The target is a Bet v I/Major latex protein domain-containing protein from Rhamnaceae, possibly a single domain of it.

Target sequence: MEATTTTTTSDDDDEGDWVLLWRLRRRRVIGFFKAFVLDAHNILPKTVPQNIQKIDIISGNGGPGTVYKVHFGAASHFKYMLHQTDAVDTQNLTYGYTVPEGDILRAVLEKITYDMKFEANQDGGSIVKNKFTYYTKGDIKINEDQLRIGKDKVAGSYKGVEAYLVANPDAYN

Starting nanobody, numbered sequentially along the chain: QVQLQESGGGLVQAGGSLRLSCAASGNISSFLNMGWYRQAPGKEREFVAAIYPQDLTDYADSVKGRFTISRDNAKNTVYLQMNSLKPEDTAVYYCASGGREYWGQGTQVTVSS

Predicted starting complex, target first:
Amino acid sequence: MEATTTTTTSDDDDEGDWVLLWRLRRRRVIGFFKAFVLDAHNILPKTVPQNIQKIDIISGNGGPGTVYKVHFGAASHFKYMLHQTDAVDTQNLTYGYTVPEGDILRAVLEKITYDMKFEANQDGGSIVKNKFTYYTKGDIKINEDQLRIGKDKVAGSYKGVEAYLVANPDAYN
Amino acid sequence: QVQLQESGGGLVQAGGSLRLSCAASGNISSFLNMGWYRQAPGKEREFVAAIYPQDLTDYADSVKGRFTISRDNAKNTVYLQMNSLKPEDTAVYYCASGGREYWGQGTQVTVSS
Repeated sequence: MEATTTTTTSDDDDEGDWVLLWRLRRRRVIGFFKAFVLDAHNILPKTVPQNIQKIDIISGNGGPGTVYKVHFGAASHFKYMLHQTDAVDTQNLTYGYTVPEGDILRAVLEKITYDMKFEANQDGGSIVKNKFTYYTKGDIKINEDQLRIGKDKVAGSYKGVEAYLVANPDAYN
Repeated sequence: QVQLQESGGGLVQAGGSLRLSCAASGNISSFLNMGWYRQAPGKEREFVAAIYPQDLTDYADSVKGRFTISRDNAKNTVYLQMNSLKPEDTAVYYCASGGREYWGQGTQVTVSS
């Protein structure tokens, strides 16, 4: 097993290994966590169907060890990925998962891991910090364009869910 | 295709209790997150309670402390235990998937004073 690559994205973060999500003024962070982490299999096909066609629960009950099959939508060059939940912490609002299989790995990656933390913003919104770790096969190097494309798709999912919550203030309270 | 069927409604005096059940069948992947909603005559449907994985629950302020949502994953069934019922709780109660894509047909709860 070879090289670990850790990458980060930030709009407002001057440091970190995390992606910041834009704020919902009247949405508690727990509502976004409920939607994006606990109900992703329903909300993502609803909000970003062009990127995610459907999500099947292969096994598990939403906790650690749960396996989903994500079927990508027509706008994606990829067909599917498996998504395995590593950890869910509803008190600290953290969520870890692994993509161990799927054509998103493009024969160059062994797996991708994601470690997320959800925090309340000072202005009443939410901040999502997401650490991406890419595990390459052998000595293969990932160029930055491939990393940016993966990060852009994840950021789009945050935006899609955010828009839904703004339009549906009674959802996921 | 997912089907939700509520049961357990009825007529009860104020201060009494009822337990609603929501049996789910079909594509199981839609049942990780379930909720209860209610609609009184002439009013909009309102949120009552929801249950998520890892024992996370949520309640409308009007029912906190009186209602308890629970489920039995082996039976694909969600419950709403309603205690200390008030006339204001009179409504048709619906269960729904977390994404609110699938709804049951509803069960009437009537609380007399």

All structures and effects on binding described here are computed estimates, and none has been tested by experiment.

Step 1. What happens when the nanobody receives S29Y in CDR1, P53E in CDR2 and G99L in CDR3? The starting design has no reliable pose on the target, so the original residues have no known partners.

Prediction: The combination is computed to be unfavorable. It adds bulk and a negative charge without settling the pose, and the starting design remains the current lead.

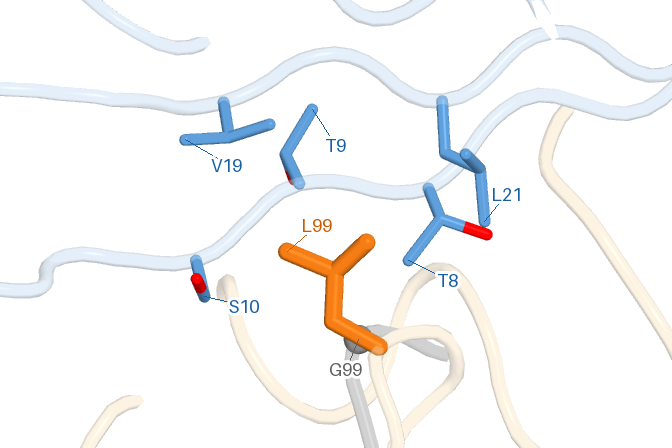
G99L near target Thr8, Ser10, Val19 and Leu21, with the old binder laid onto the new pose; in the close-ups, old side chains are gray, new ones orange and target residues blue. Here and below, any dashes link polar atoms that lie close in one sampled model; the text follows the consensus of the predictions, so the two can differ.

Step 2. How does L32R fare, exchanging a nonpolar CDR1 residue for a long, positively charged one? Binder Leu32 has no established contacts.

Prediction: The calculation disfavors it, and the edit is dropped. Arg32 cannot be placed with confidence either, so no interaction explains the result.

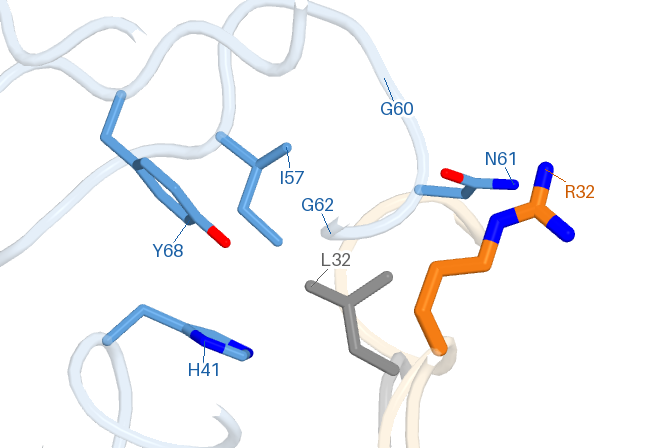
L32R with target His41, Ile57, Asn61 and Tyr68.

Step 3. What does N33Y do? It puts an aromatic ring in place of a small CDR1 amide whose partners are unknown.

Prediction: Predicted affinity falls, and the current lead keeps Asn33. Tyrosine can both pack and hydrogen-bond, but here it yields no dependable binding arrangement.

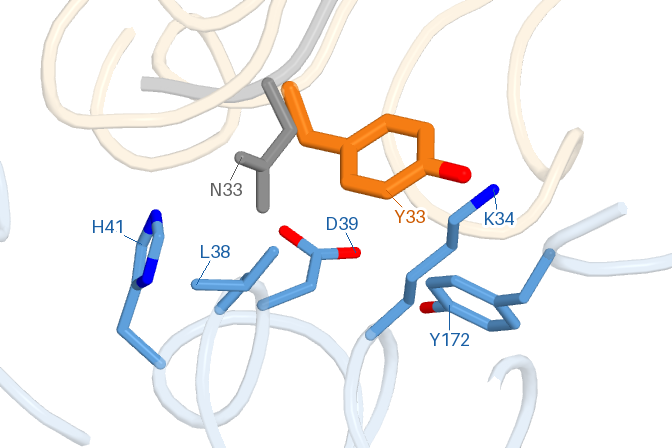
N33Y with target Lys34, Leu38, Asp39 and Tyr172.

Step 4. What follows from L32I and N33H in CDR1, together with D58E in CDR2? None of the three original residues can be assigned a contact.

Prediction: This set is computed to be unfavorable and is discarded. The edits broadly preserve each position's chemistry, and the nanobody's placement stays uncertain.

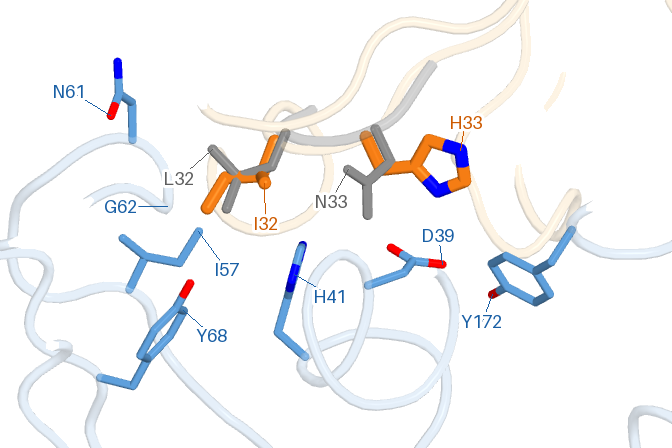
L32I and N33H with target Asp39, His41, Ile57 and Tyr172.

Step 5. How do S30T and L32N in CDR1 combine with L56F in CDR2? What the old side chains touch is unresolved.

Prediction: The calculation disfavors the trio, leaving the current lead unchanged. Position 32 turns polar and position 56 aromatic, but no trustworthy pose shows which change matters.

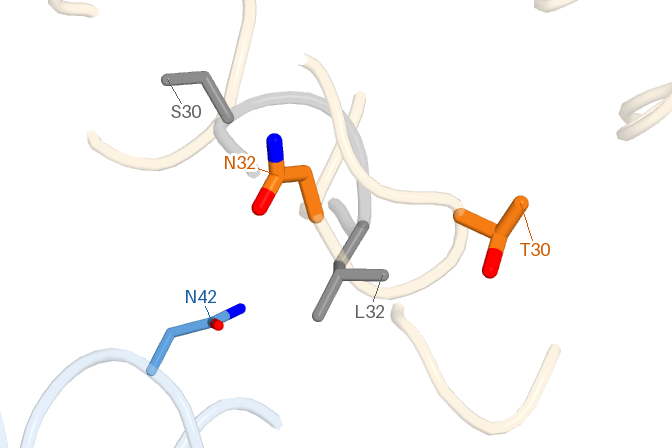
L32N and S30T near target Asn42, with the old binder laid onto the new pose.

Step 6. What is the effect of S29F, Q54G and R100G, one in each CDR? The binder's Ser29, Gln54 and Arg100 have no defined partners.

Prediction: Predicted affinity drops, so none is kept. Two glycines may make the loops more flexible, but with the pose still unsettled, that is only a possible reason.

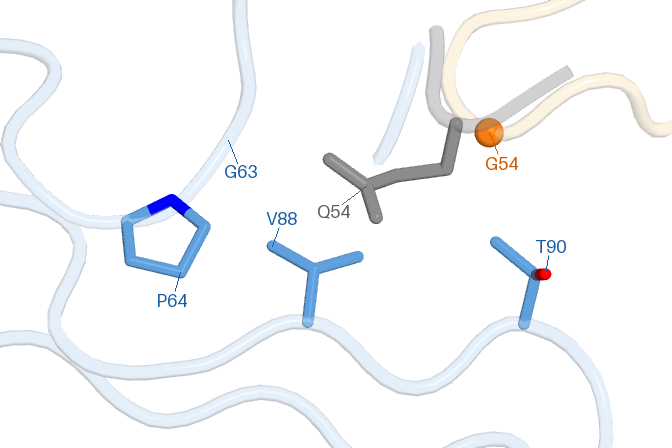
Q54G with target Gly63, Pro64, Val88 and Thr90.

Step 7. What about N33F, which offers CDR1 a ring without tyrosine's hydroxyl? Binder Asn33 still has no assignable contacts.

Prediction: The edit is computed to be unfavorable and is set aside. Neither aromatic residue tried here seems sufficient to anchor the starting design.

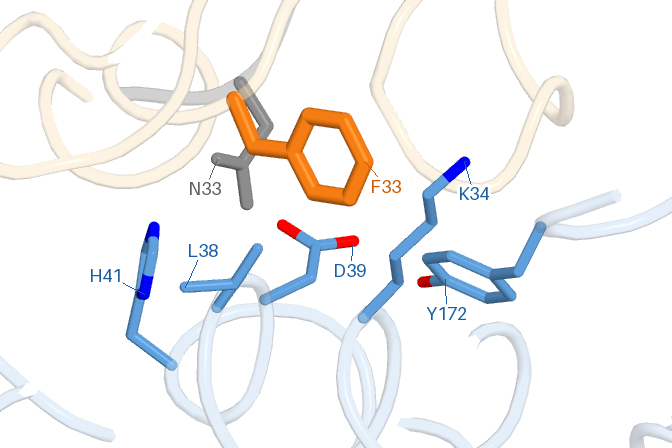
N33F with target Lys34, Leu38, Asp39 and Tyr172.

Step 8. How does the design respond to Q54R in CDR2? A neutral amide with no known partner becomes a positive side chain.

Prediction: Arginine is disfavored by the calculation, and Gln54 stays. No credible pose emerges to explain the difference.

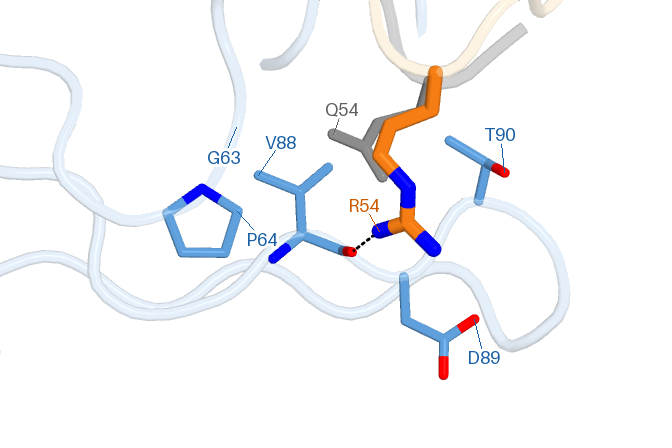
Q54R with target Val88, Asp89 and Thr90.

Step 9. What comes of Y52A, which trims a CDR2 ring to a methyl group? The contacts of binder Tyr52 are undetermined.

Prediction: Predicted affinity declines, and the starting design is still the current lead. The edit may remove useful packing surface, though neither version has a pose firm enough to show it.

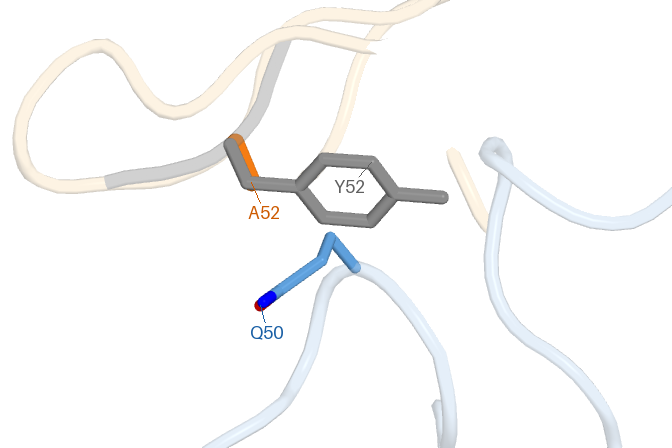
Y52A near target Gln50, with the old binder laid onto the new pose.

Step 10. What does R100L do, replacing a charged CDR3 residue with a branched hydrocarbon? Binder Arg100 has no established partner.

Prediction: Predicted affinity rises sharply, and this variant becomes the current lead. A confident pose appears, with Leu100 resting against Asp170 and Ala171 in the target's C-terminal loop.

Arginine might seem the natural neighbor for an aspartate, but this spot appears to prefer a compact nonpolar side chain, which is easier to bury. Glycine, tried alongside other edits in step 6, offers no such packing surface.

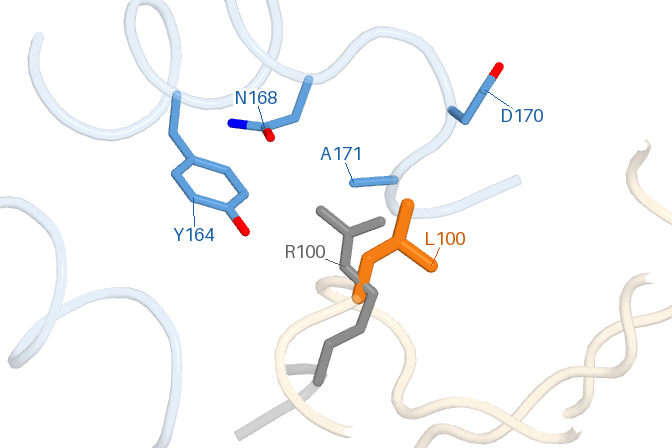
R100L with target Tyr164, Asn168, Asp170 and Ala171.

Step 11. How does L32R fare in the design that carries Leu100? In CDR1, Leu32 now lies against target His41, Ile57 and Asn61.

Prediction: The modelled interface improves, and Arg32 joins the current lead. It gives up leucine's packing and hydrogen-bonds to Asn42 on a target helix, while binder Pro53 loses contact with target Gly62.

Arginine's reach and hydrogen-bond donors probably suit this polar stretch of helix. The same edit was disfavored in step 2, which suggests that its value depends on the pose that came with Leu100.

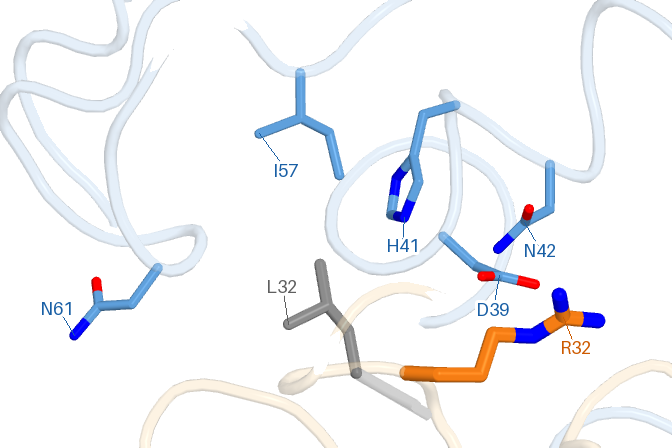
L32R with target Asp39, His41, Asn42, Ile57 and Asn61.

Step 12. What is the result of N33E in CDR1? Binder Asn33 packs against target Asp39 and forms a hydrogen bond with it.

Prediction: The calculation strongly disfavors the edit. The pose is no longer reliable, and the current lead retains Asn33. Glutamate probably brings a negative charge too close to target Asp39, and it cannot donate a hydrogen bond as the amide does.

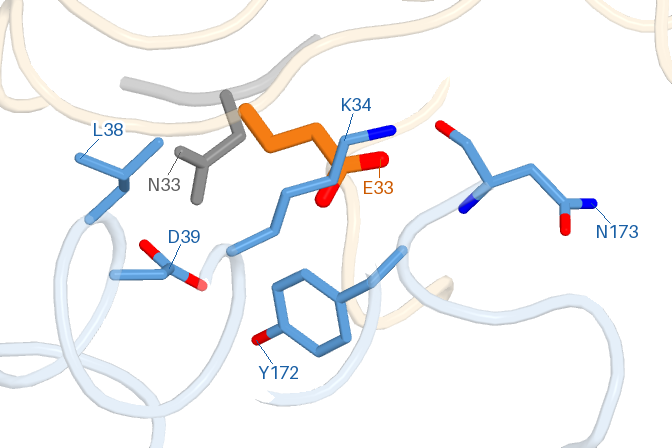
N33E with target Lys34, Leu38, Asp39 and Tyr172, the variant laid onto the earlier design's pose.

Step 13. What happens with S29D and N33Y in CDR1 plus P53W in CDR2? Binder Ser29 only grazes target His41 and Ile57, Asn33 bonds to and packs against target Asp39, and Pro53 touches target Leu38.

Prediction: The modelled interface improves greatly, and all three edits enter the current lead. Binder Asp29 hydrogen-bonds to target His41 and Asn42 and packs against His41 and Ile57. Binder Tyr33 leaves Asp39 to lie against target Lys34 and Tyr172, with a hydrogen bond to the backbone of Asn173. Binder Trp53 keeps the Leu38 contact, spreads over target Gly62, Gly63, Val88 and Thr90, and bonds to the Gly62 backbone.

Other contacts shift too. The backbone of binder Gly99 gains a hydrogen bond to target Tyr172. Binder Tyr52 loses its contacts with target Tyr172 and Asn173, and binder Gln54 parts from target Val88.

The target's glycines leave backbone exposed, which plausibly suits a broad indole ring, while aspartate offers acceptors to the polar helix. No edit can be credited individually, and N33Y alone was disfavored in the starting design.

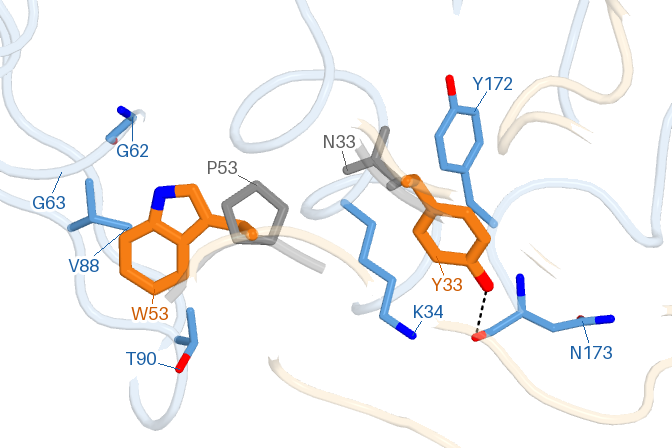
P53W and N33Y with target Lys34, Gly62, Gly63, Val88, Thr90, Tyr172 and Asn173.

Step 14. How does Y52W, a larger aromatic in CDR2, compare? Binder Tyr52 sits against Lys34 and Leu38 on the target helix.

Prediction: Predicted affinity falls steeply, so Tyr52 stays. The variant has no dependable pose. The wider indole may not fit the space that tyrosine occupies, suggesting that shape matters here as well as aromatic character.

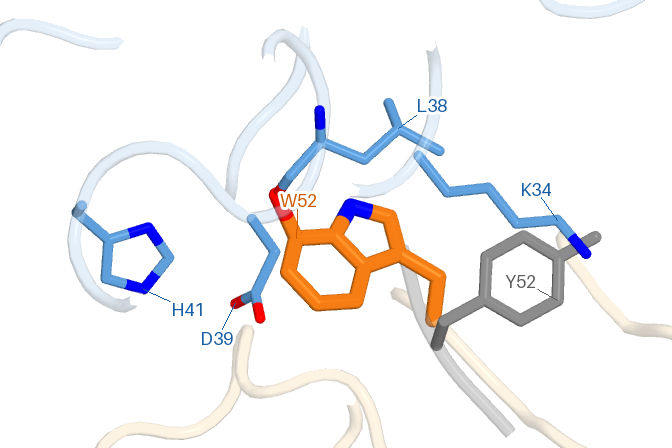
Y52W with target Lys34, Leu38, Asp39 and His41.

Step 15. What do F31N and Y33I in CDR1 do together with L56S in CDR2? Binder Phe31 nestles among target His41, Ile57, Asn61, Gly62 and Tyr68. Binder Tyr33 contacts target Lys34, Tyr172 and the Asn173 backbone, and binder Leu56 leans on target Thr90.

Prediction: The modelled interface deteriorates badly, and the current lead stands. Asn31 replaces the ring's packing with a hydrogen bond to the backbone of target Asn61. Ile33 touches target Lys34, Asp39 and Tyr172 but lacks the bond to Asn173, and Ser56 makes no lasting contact.

Binder Asp29 also loses its packing on target His41 and its bond to Asn42, and binder Trp53 loses its bond to target Gly62. Smaller side chains probably leave the interface less well filled, though the three edits cannot be separated.

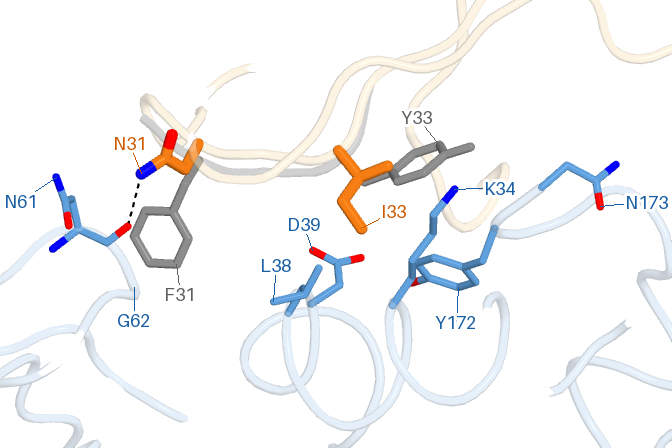
F31N and Y33I with target Lys34, Asp39, Asn61, Gly62 and Tyr172.

Step 16. What does Y52D bring to CDR2? It places a carboxylate where binder Tyr52 packs against target Lys34 and Leu38.

Prediction: The edit is computed to be highly unfavorable and is not kept. Although aspartate could in principle pair with the lysine, the pose becomes uncertain. With alanine and tryptophan also disfavored, the position seems to need a side chain of about tyrosine's size and shape.

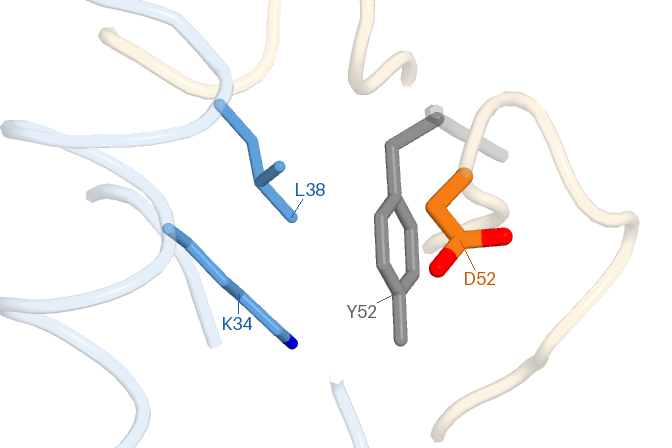
Y52D with target Lys34 and Leu38.

The best design overall comes from step 13 and carries S29D, L32R, N33Y, P53W and R100L. Its modelled interface is confident, and its predicted affinity is far above that of the start.

Final sequence: QVQLQESGGGLVQAGGSLRLSCAASGNIDSFRYMGWYRQAPGKEREFVAAIYWQDLTDYADSVKGRFTISRDNAKNTVYLQMNSLKPEDTAVYYCASGGLEYWGQGTQVTVSS

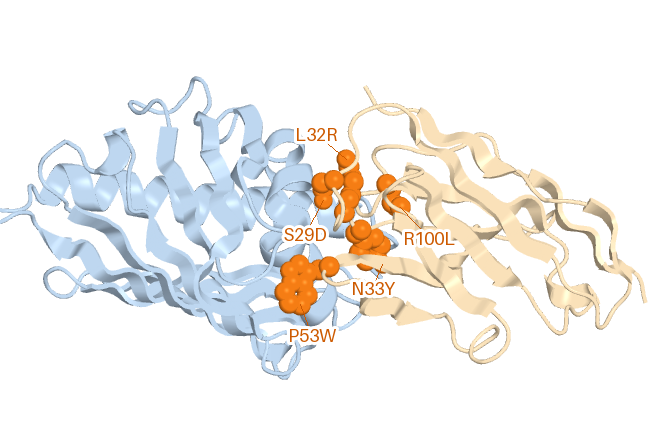
The whole final complex, with the target pale blue, the binder pale orange and the side chains that differ from the start as orange spheres.

The predictions favor a binder that spans the target's helix from Lys34 to Asn42, its loop around Gly62 and its C-terminal tail. The clearest single preference is for leucine at binder position 100, against target Asp170 and Ala171. With that in place, the calculation favors arginine at 32, bonding to target Asn42, and retaining tyrosine at 52, against target Lys34 and Leu38.

Binder Asp29, Tyr33 and Trp53 are favored as a group, supplying an acceptor for target His41 and Asn42, a ring that reaches the tail, and a broad ring over the glycine loop. Binder Phe31 and Leu56 add nonpolar packing, though neither was tested alone. The model also uses a salt bridge from binder Asp58 to target Lys34, and hydrogen bonds from the backbone of binder Gly98 and Gly99 to target Tyr172.

The predictions argue against glutamate at binder position 33, against alanine, aspartate or tryptophan at 52, and against shrinking 31, 33 and 56 together. Binder Glu101 remains close to the like charge of target Asp39, a possible weakness left unexplored. Edits disfavored before there is a confident pose may deserve another try once there is one.